Fitting a nanobody to a Nostocales PIN domain protein

A lone tyrosine is the only aromatic residue in a largely helical patch on the target, a PIN domain-containing protein from Nostocales. Aliphatic side chains, acidic groups and polar loops make up most of the remaining site. The binder is a nanobody, with three variable loops, CDR1 to CDR3, on a supporting framework. Every structure and binding outcome here is computed, not measured.

Target sequence: MTAILDISFLVATVDIKDENYGRILDVIVDSKEVLVLPTTVLPEVCHLLASRLGYPTTKQVLTELAHSNVIIEGIDKTDLKRVTEILDQYTDSKLNFVDATIVAIAERMNITKIFTLNKPIFSIISPQHCAGFEIFPE

Starting nanobody: ELQLVESGGGLVQAGGSLTVSCAASGRTSRNYIMGWSRQAPGKERELVAVIRYNDERYYADTVKGRFTISRDNAKNTLYLQMNSLKPEDTAMYYCAALRLLRGGLTYWGQGTQVTVSG

Folding the sequences together gives this model.
């Protein structure tokens, strides 16, 4: 079983002051999923960690990811084609490039679970591979 | 491998106090996020307290002000001091070690029963 790890969820796991911290840890503590981290989320993750928690924390998180069993998944030209279709389909939403790469990766890897605090964006999506995403935390 | 064993559960009257302990073995627990979860019969598991490697502490709203999490790294032991206990606190209490930043697996103990009467 697998789940995609989004920007907001990952940052909240290390920010104890985040109001969602307890809900985030409940998901992780009960989870048996293998986590997939799209490389496209990393730039903003690093930016947010550095600005909120500082450079030493950012380095620590990257080090832990490098030694973890988290799958780090990139995109290719086939993914980019799918991303453009998704961006076209959801033009009127706030869905951005990174969100679209999450959807594309989820479709080709047959992943139905997304770990994110951005439920409004992912709850409106009708992916090609399932009826809709399971979004955690609730 | 990290192994967790809880102890110190028991029967206590409402308004009373109890401390439960979690002994870690196999390796040191000081680099893990450590926590206590509880589960009452027929209810979902609830995370009640967490202590991070830098001693930052989180408490669920249901226990804030009444419960204190602490640890003794020399004894490789985690504690939960529970004061002003209520019948609603009756549950099996589980120790957990979270290693998301170290591989994403959670280690669990077997649990210790806390029963609050009256």
């Amino acid at each position: 079983m697998t789940a995609i790890l989004d920007i907001s969820f990952l940052v909240a796991t290390v920010d104890i002051k985040d109001e969602n911290y307890g809900r985030i840890l409940d998901v992780i503590v009960d989870s048996k999923e293998v986590l997939v981290l799209p490389t496209t989320v990393l730039p903003e993750v690093c930016h947010l960690l550095a600005s909120r928690l500082g450079y030493p924390t950012t380095k620590q998180v990257l080090t832990e990811l490098a030694h973890s069993n988290v799958i780090i998944e990139g995109i290719d030209k086939t993914d980019l084609k799918r991303v453009t279709e998704i961006l076209d389909q959801y033009t009127d939403s706030k869905l951005n490039f990174v969100d679209a790469t999450i959807v594309a990766i989820a479709e080709r890897m047959n992943i139905t679970k997304i770990f994110t605090l951005n439920k409004p964006i992912f709850s409106i999506i009708s992916p090609q591979h399932c009826a809709g995403f399971e979004i955690f935390p609730e | 491998e990290l192994q967790l064993v809880e102890s110190g559960g028991g029967l206590v009257q409402a308004g009373g106090s109890l401390t439960v302990s979690c002994a870690a073995s196999g390796r040191t627990s000081r680099n893990y996020i450590m926590g206590w979860s509880r589960q009452a019969p027929g209810k979902e598991r609830e995370l009640v307290a967490v202590i991070r490697y830098n001693d930052e502490r989180y408490y669920a709203d249901t226990v804030k002000g009444r419960f204190t999490i602490s640890r003794d790294n020399a004894k490789n032991t985690l504690y939960l001091q529970m004061n002003s206990l209520k019948p609603e606190d009756t549950a099996m209490y589980y120790c957990a070690a979270l290693r998301l930043l170290r591989g994403g697996l959670t280690y669990w103990g077997q649990g210790t029963q806390v029963t609050v009467s009256g």

Numbering runs sequentially along each chain and follows no antibody scheme. At the start, binder L47 and V50 rest on target L25, and binder W108 on target V29. CDR2 covers the area around target I16 and the tyrosine, Y21, while CDR3 reaches target T13, I28 and E64. Each variant is made from the running best and compared with it.

Is predicted binding to the target enhanced by the variant with L98E and L101Q?

Result: No, it is greatly diminished. In the starting design, binder L98 grazes target L25 and I28, and binder L101 lies against target E64. With both CDR3 leucines made polar, the nanobody has no reliable placement on the target. Lost hydrophobic surface is a plausible cause, though neither mutation can be singled out. The starting design remains the running best.

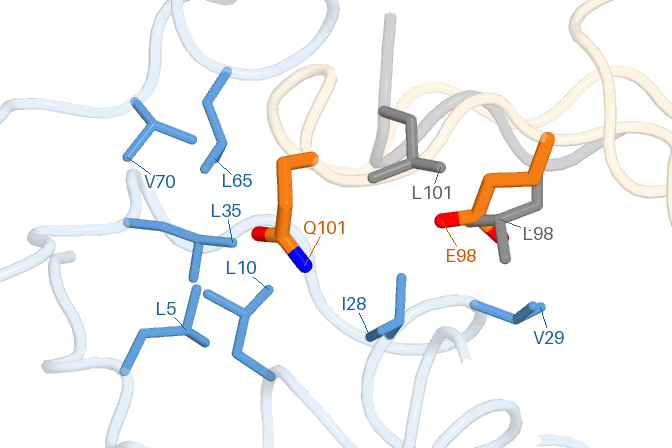
Binder L98E and L101Q near target I28, V29 and L65, with old side chains in gray, new ones in orange and target residues in blue. In every panel, a dashed line is a polar contact in that particular model; only those that persist from model to model count as bonds in the text.

Is Y58W bad news for predicted binding?

Result: No, good news: predicted binding rises. The CDR2 tryptophan covers target I16, Y21 and G22, just as the tyrosine does. Its larger ring probably fits more fully over this patch, where the glycine leaves room for a flat group to approach the helix. Although binder L100 loses touch with target I28, Y58W is carried forward.

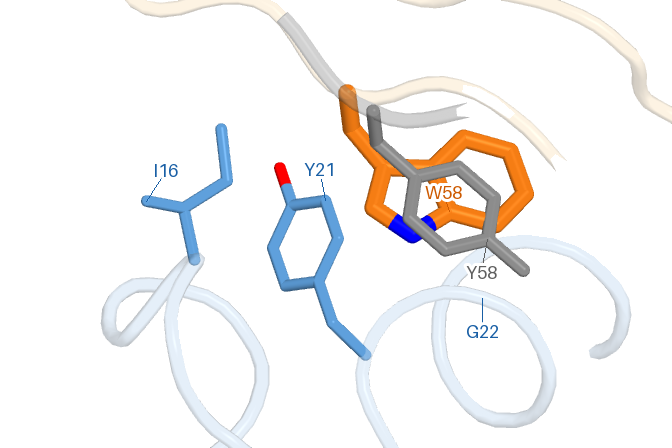
Binder Y58W with target I16, Y21 and G22.

After R52T, how well is this binder expected to bind?

Result: Probably less well than before. In the running best, binder R52 hydrogen-bonds to target Y21 and the backbone of target T13, and leans on target V14. Threonine touches only target I16, presumably being too short to reach those partners. Binder V50 gains contact with target Y21, but binder T106 loses its hydrogen bond to the backbone of target V29. R52 stays.

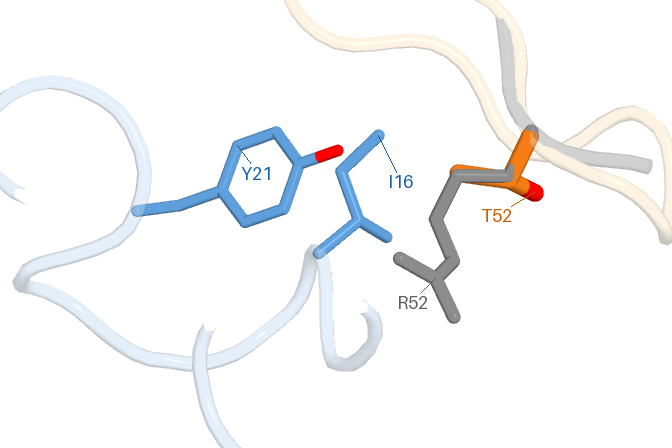
Binder R52T with target I16 and Y21, the old binder superimposed on the new pose.

Could V50M, R52F and E56L cost the binder some of its modelled grip on the target?

Result: Yes, the predicted grip loosens sharply. Beforehand, binder V50 sits on target L25, binder E56 on target I16, and binder R52 bonds to target T13 and Y21. The variant yields no trustworthy pose. Crowding within CDR2 or the loss of polar groups could be responsible, and all three mutations are dropped.

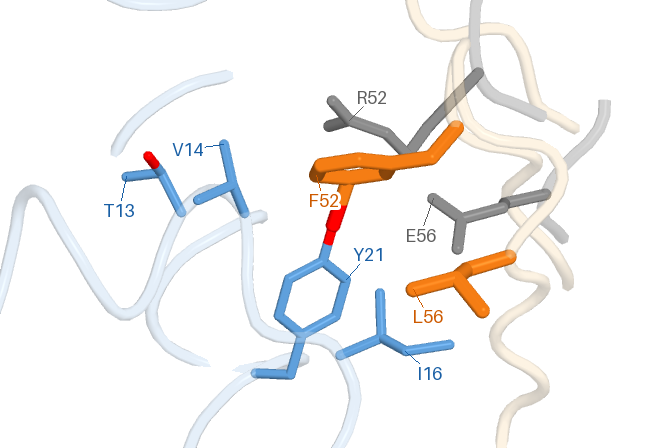
Binder R52F and E56L with target T13, V14, I16 and Y21.

Does the variant with L101V and G103E enhance predicted binding?

Result: No, it diminishes it. Binder L101 now reaches target L10 and L65. Valine keeps L65, trades L10 for target E64 and makes a hydrogen bond from its backbone to target S68. Binder G103 only skims target E33 and N69, whereas E103 bonds to N69 through its backbone. These bonds may not repay a shorter hydrophobic side chain or an added charge, and the pair is set aside.

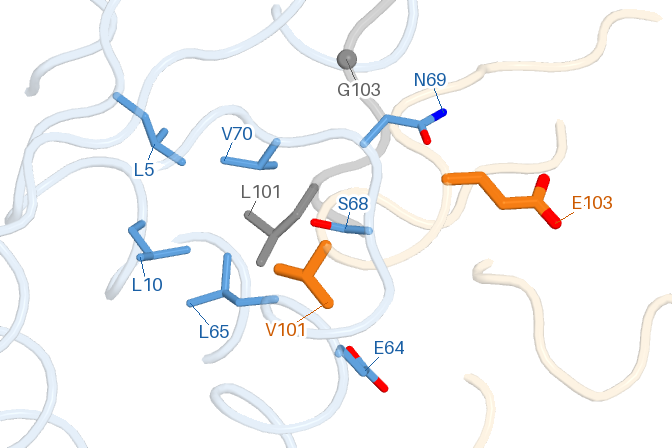
Binder L101V and G103E with target L10, E64, L65, S68 and N69.

Does L101R spell bad news for modelled binding?

Result: Yes, predicted binding suffers badly. The leucine's contacts with target L10 and L65 give way to a complex with no dependable arrangement. This mutation comes alone, so the effect belongs to binder position 101. A charged group is probably unwelcome among the target's leucines, even with acidic target E64 nearby. The running best is unchanged.

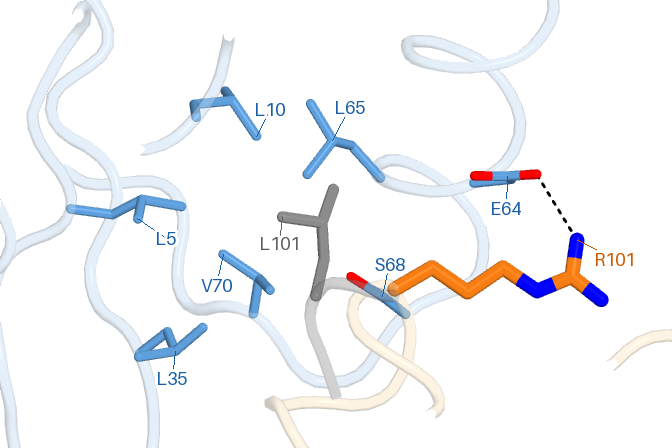
Binder L101R with target L10, L35, E64 and L65.

With L98R, how well is the binder predicted to bind?

Result: Probably about as well as before. Binder L98 rests on target V29, while arginine lies along target I28 and hydrogen-bonds to the backbones of target I28 and S31. Binder L100 also regains target I28, and the backbone of binder G103 bonds to target N69. The cost of stripping water from arginine may cancel these gains. The mutation is not kept.

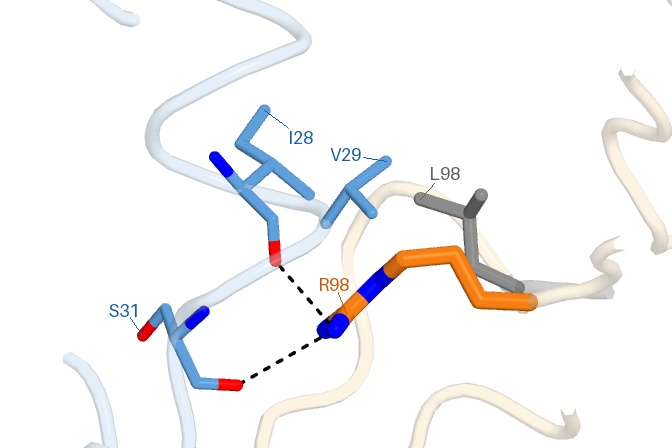
Binder L98R with target I28, V29 and S31.

Could R102D and G103T weaken the binder's computed grip?

Result: No, the predicted grip tightens. The old residues hardly engage the target. Binder D102 now nestles against target S68 and N69 and bonds to the N69 backbone. Binder T103 fits against target I28, S31 and L35 and bonds to the backbone of target E33. Threonine's methyl and hydroxyl seem suited to that mixed surface, although the credit belongs to the pair.

Meanwhile, binder L101 shifts from target L10 to E64, and binder T106 loses its bond to target V29. Both mutations join Y58W in the running best.

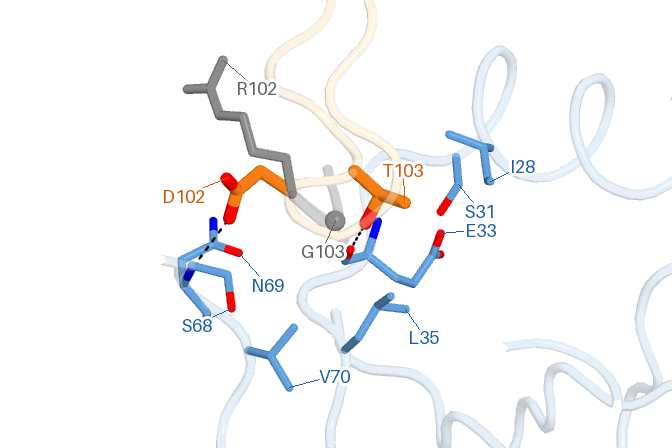
Binder R102D and G103T with target I28, S31, E33, L35, S68 and N69.

Is computed binding enhanced by the variant with E56W, L101Q and D102L?

Result: No, it is severely diminished. The mutations replace binder E56 beside target I16, binder L101 beside target E64 and L65, and binder D102 with its bond to target N69. No credible pose emerges. Glutamine at 101 is a suspect, given how polar residues have fared there, but either companion could contribute. None is retained.

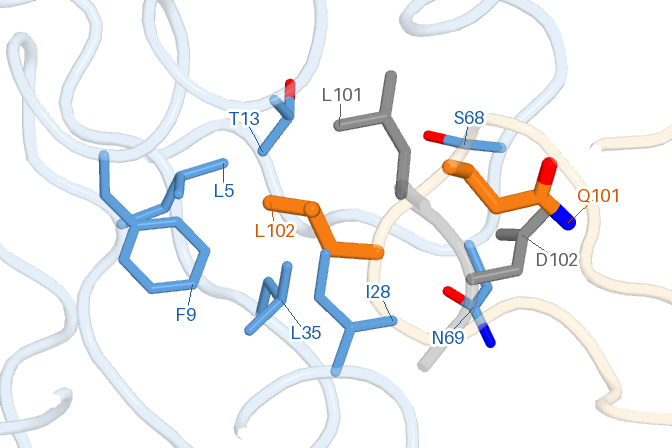
Binder L101Q and D102L with target T13, L35, S68 and N69, the variant superimposed on the earlier design's pose.

Are R57T, L98F and L101Y bad news for predicted binding?

Result: No, the news is good: predicted binding rises. Binder Y101 keeps the leucine's contacts with target E64 and L65, extends to target V61 and T13, and hydrogen-bonds to T13. A large ring with a polar tip appears well matched to this space between helices. Binder F98 adds target I28 to the existing contact with V29, while binder position 57 only brushes target I16 either way.

Elsewhere, the backbone of binder L47 bonds to target D26, binder T106 recovers its bond to target V29, and binder R52 loses a contact with target I16. All three mutations are carried forward, their separate contributions unresolved.

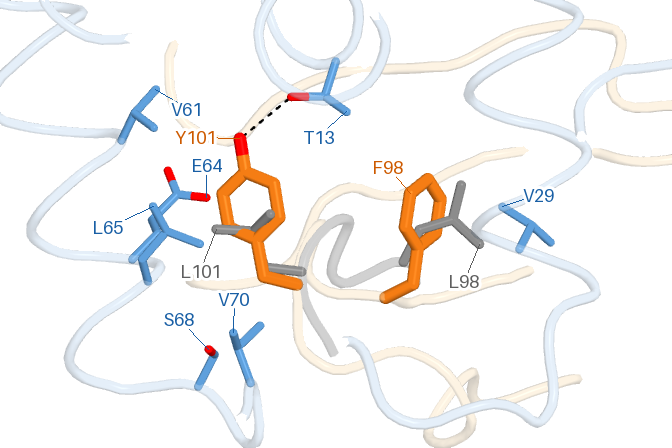
Binder L98F and L101Y with target T13, V29, V61, E64 and L65.

After T28I, D55G and G104T, how well is the nanobody expected to bind?

Result: Probably much as before. Binder positions 28 and 55 have no lasting contact with the target in either form. Binder G104 shares a backbone-to-backbone hydrogen bond with target S31, which threonine exchanges for contact with target V34 and a bond to target N69. Binder D102 also settles against N69, but the bonds from binder R52 to target Y21 and binder T106 to target V29 disappear. Gains and losses seem to balance, and the running best stands.

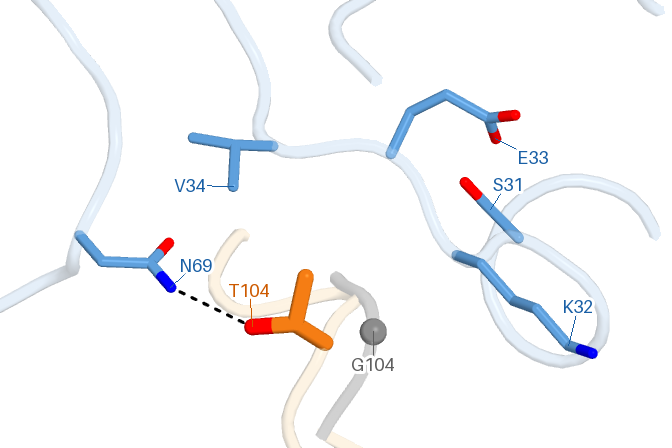
Binder G104T with target S31, K32, E33, V34 and N69.

Could N31R and G104T cost the nanobody some predicted grip?

Result: No, the modelled grip stays about the same. Binder position 31, in CDR1, has no stable partner before or after. Binder T104 again swaps target S31 for V34 and N69, and binder T106 again loses its bond. A new hydrogen bond from binder R30 to the backbone of target H67 brings no evident net benefit. Neither mutation is adopted.

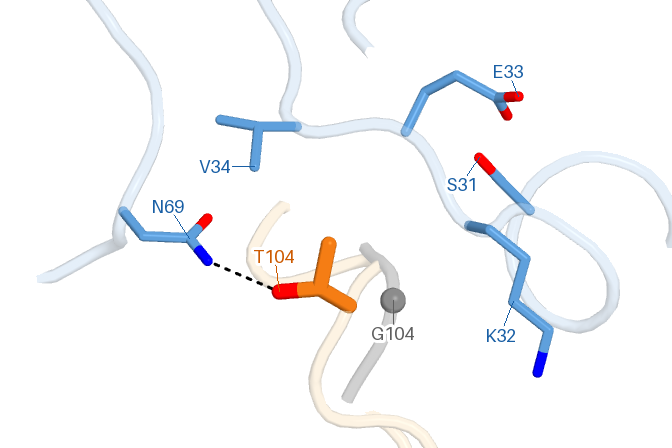
Binder G104T beside target S31 through V34 and N69.

Is predicted binding enhanced by the Y101V variant?

Result: No, it is greatly diminished. Valine still touches target E64 and L65 and picks up target S68 and V70, but gives up target V61 and T13, including the hydrogen bond. New contacts from binder R52 to target I16 and binder L100 to target V14 do not compensate. This single mutation suggests that hydrophobicity alone is insufficient at 101, and that the tyrosine's reach, its hydroxyl or both matter. Y101 stays.

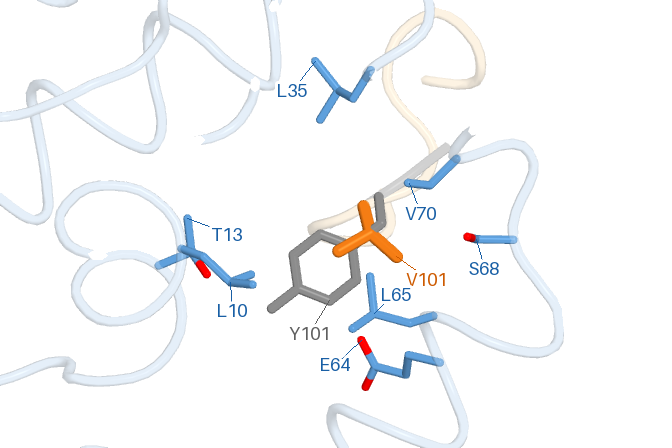
Binder Y101V with target T13, E64, L65, S68 and V70.

Do R52L and G104T mean bad news for computed binding?

Result: No, the prediction is neutral. Binder R52 bonds to target Y21, whereas leucine only grazes target I16 and Y21. Binder T104 trades the target S31 bond for one to target N69 and lies against target E33 and V34, while binder T106 loses its bond. By now arginine no longer holds target T13 or V14, which may explain why it seems more replaceable than it does with R52T. The running best is unchanged.

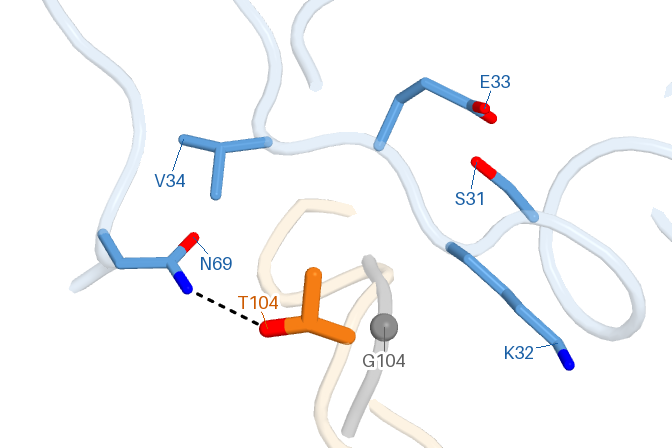
Binder G104T near target S31, E33, V34 and N69.

After V50Q and Y53W, how well is this binder predicted to bind?

Result: Probably less well than before. At binder position 50, glutamine gives up valine's hydrophobic contact with target L25 for a hydrogen bond to target Y21. At binder position 53, tryptophan rests on target Q60 and lacks the tyrosine's bond to target E64. Either exchange could explain the decline, and neither is kept.

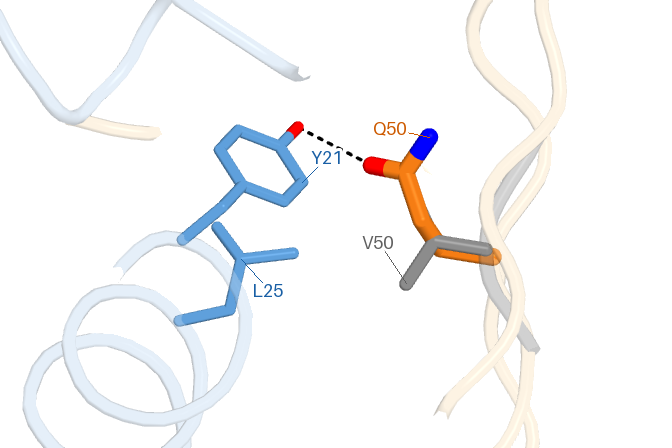
Binder V50Q with target Y21 and L25.

Could G104T alone loosen the binder's modelled grip?

Result: No, the predicted grip stays much as it is. Threonine meets target E33 and V34 and bonds to target N69, at the expense of the bonds from binder G104 to target S31 and binder T106 to target V29. Seen in isolation, this looks like an even trade. The running best keeps its glycine.

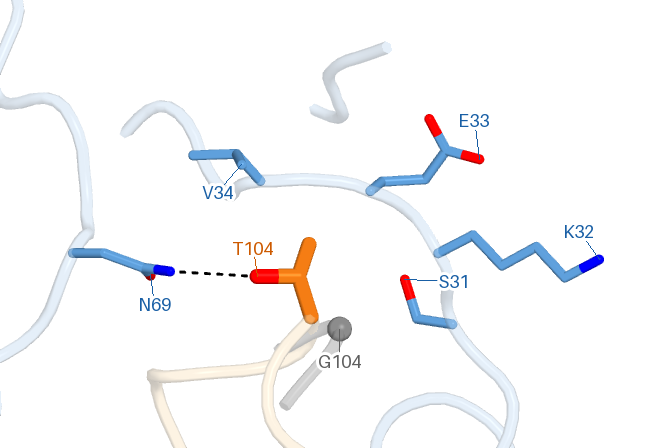
Binder G104T alongside target S31, K32, E33, V34 and N69.

Does the Y53H variant enhance predicted binding?

Result: No, it is essentially unaltered. Histidine loses the tyrosine's hydrogen bond to target E64 and makes only glancing contact with target Q60 and E64. That bond therefore seems to contribute little, so the earlier decline with V50Q and Y53W more likely reflects the glutamine or the tryptophan's bulk. Y53 is retained.

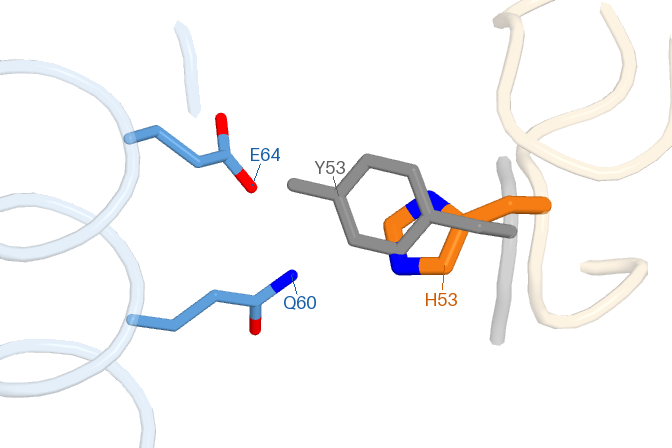
Binder Y53H with target Q60 and E64.

The best design overall carries R57T, Y58W, L98F, L101Y, R102D and G103T. It is predicted to bind far better than the starting nanobody, and its interface is modelled with confidence.

Final nanobody: ELQLVESGGGLVQAGGSLTVSCAASGRTSRNYIMGWSRQAPGKERELVAVIRYNDETWYADTVKGRFTISRDNAKNTLYLQMNSLKPEDTAMYYCAAFRLYDTGLTYWGQGTQVTVSG

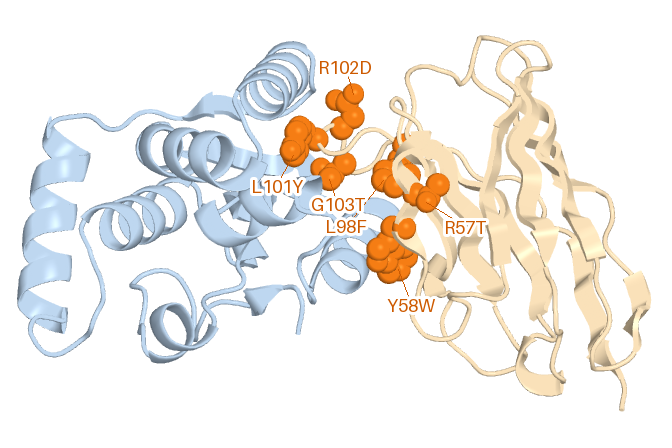
The whole final complex, with the target in pale blue, the binder in pale orange and side chains that differ from the start as orange spheres.

What does this target want from a binder? The predictions favor aromatic side chains on its helical surfaces. The clearest cases are tyrosine at binder position 101, spanning target T13, V61, E64 and L65, and tryptophan at binder position 58, over target I16, Y21 and G22. Binder F98 on target I28 and V29 belongs to a favored combination, as do the short, polar binder residues D102 and T103, which bond to the target's backbone. Binder L47, V50 and W108 complete the hydrophobic cover of target L25 and V29.

The predictions argue against arginine or valine at binder position 101 and, less directly, against glutamine there or several simultaneous changes among binder positions 50 to 56 that face the target. They are indifferent to Y53H, G104T and the CDR1 mutations tried. Extra hydrogen bonds alone are no assurance of a gain: the favored designs keep most of their existing packing and build on it.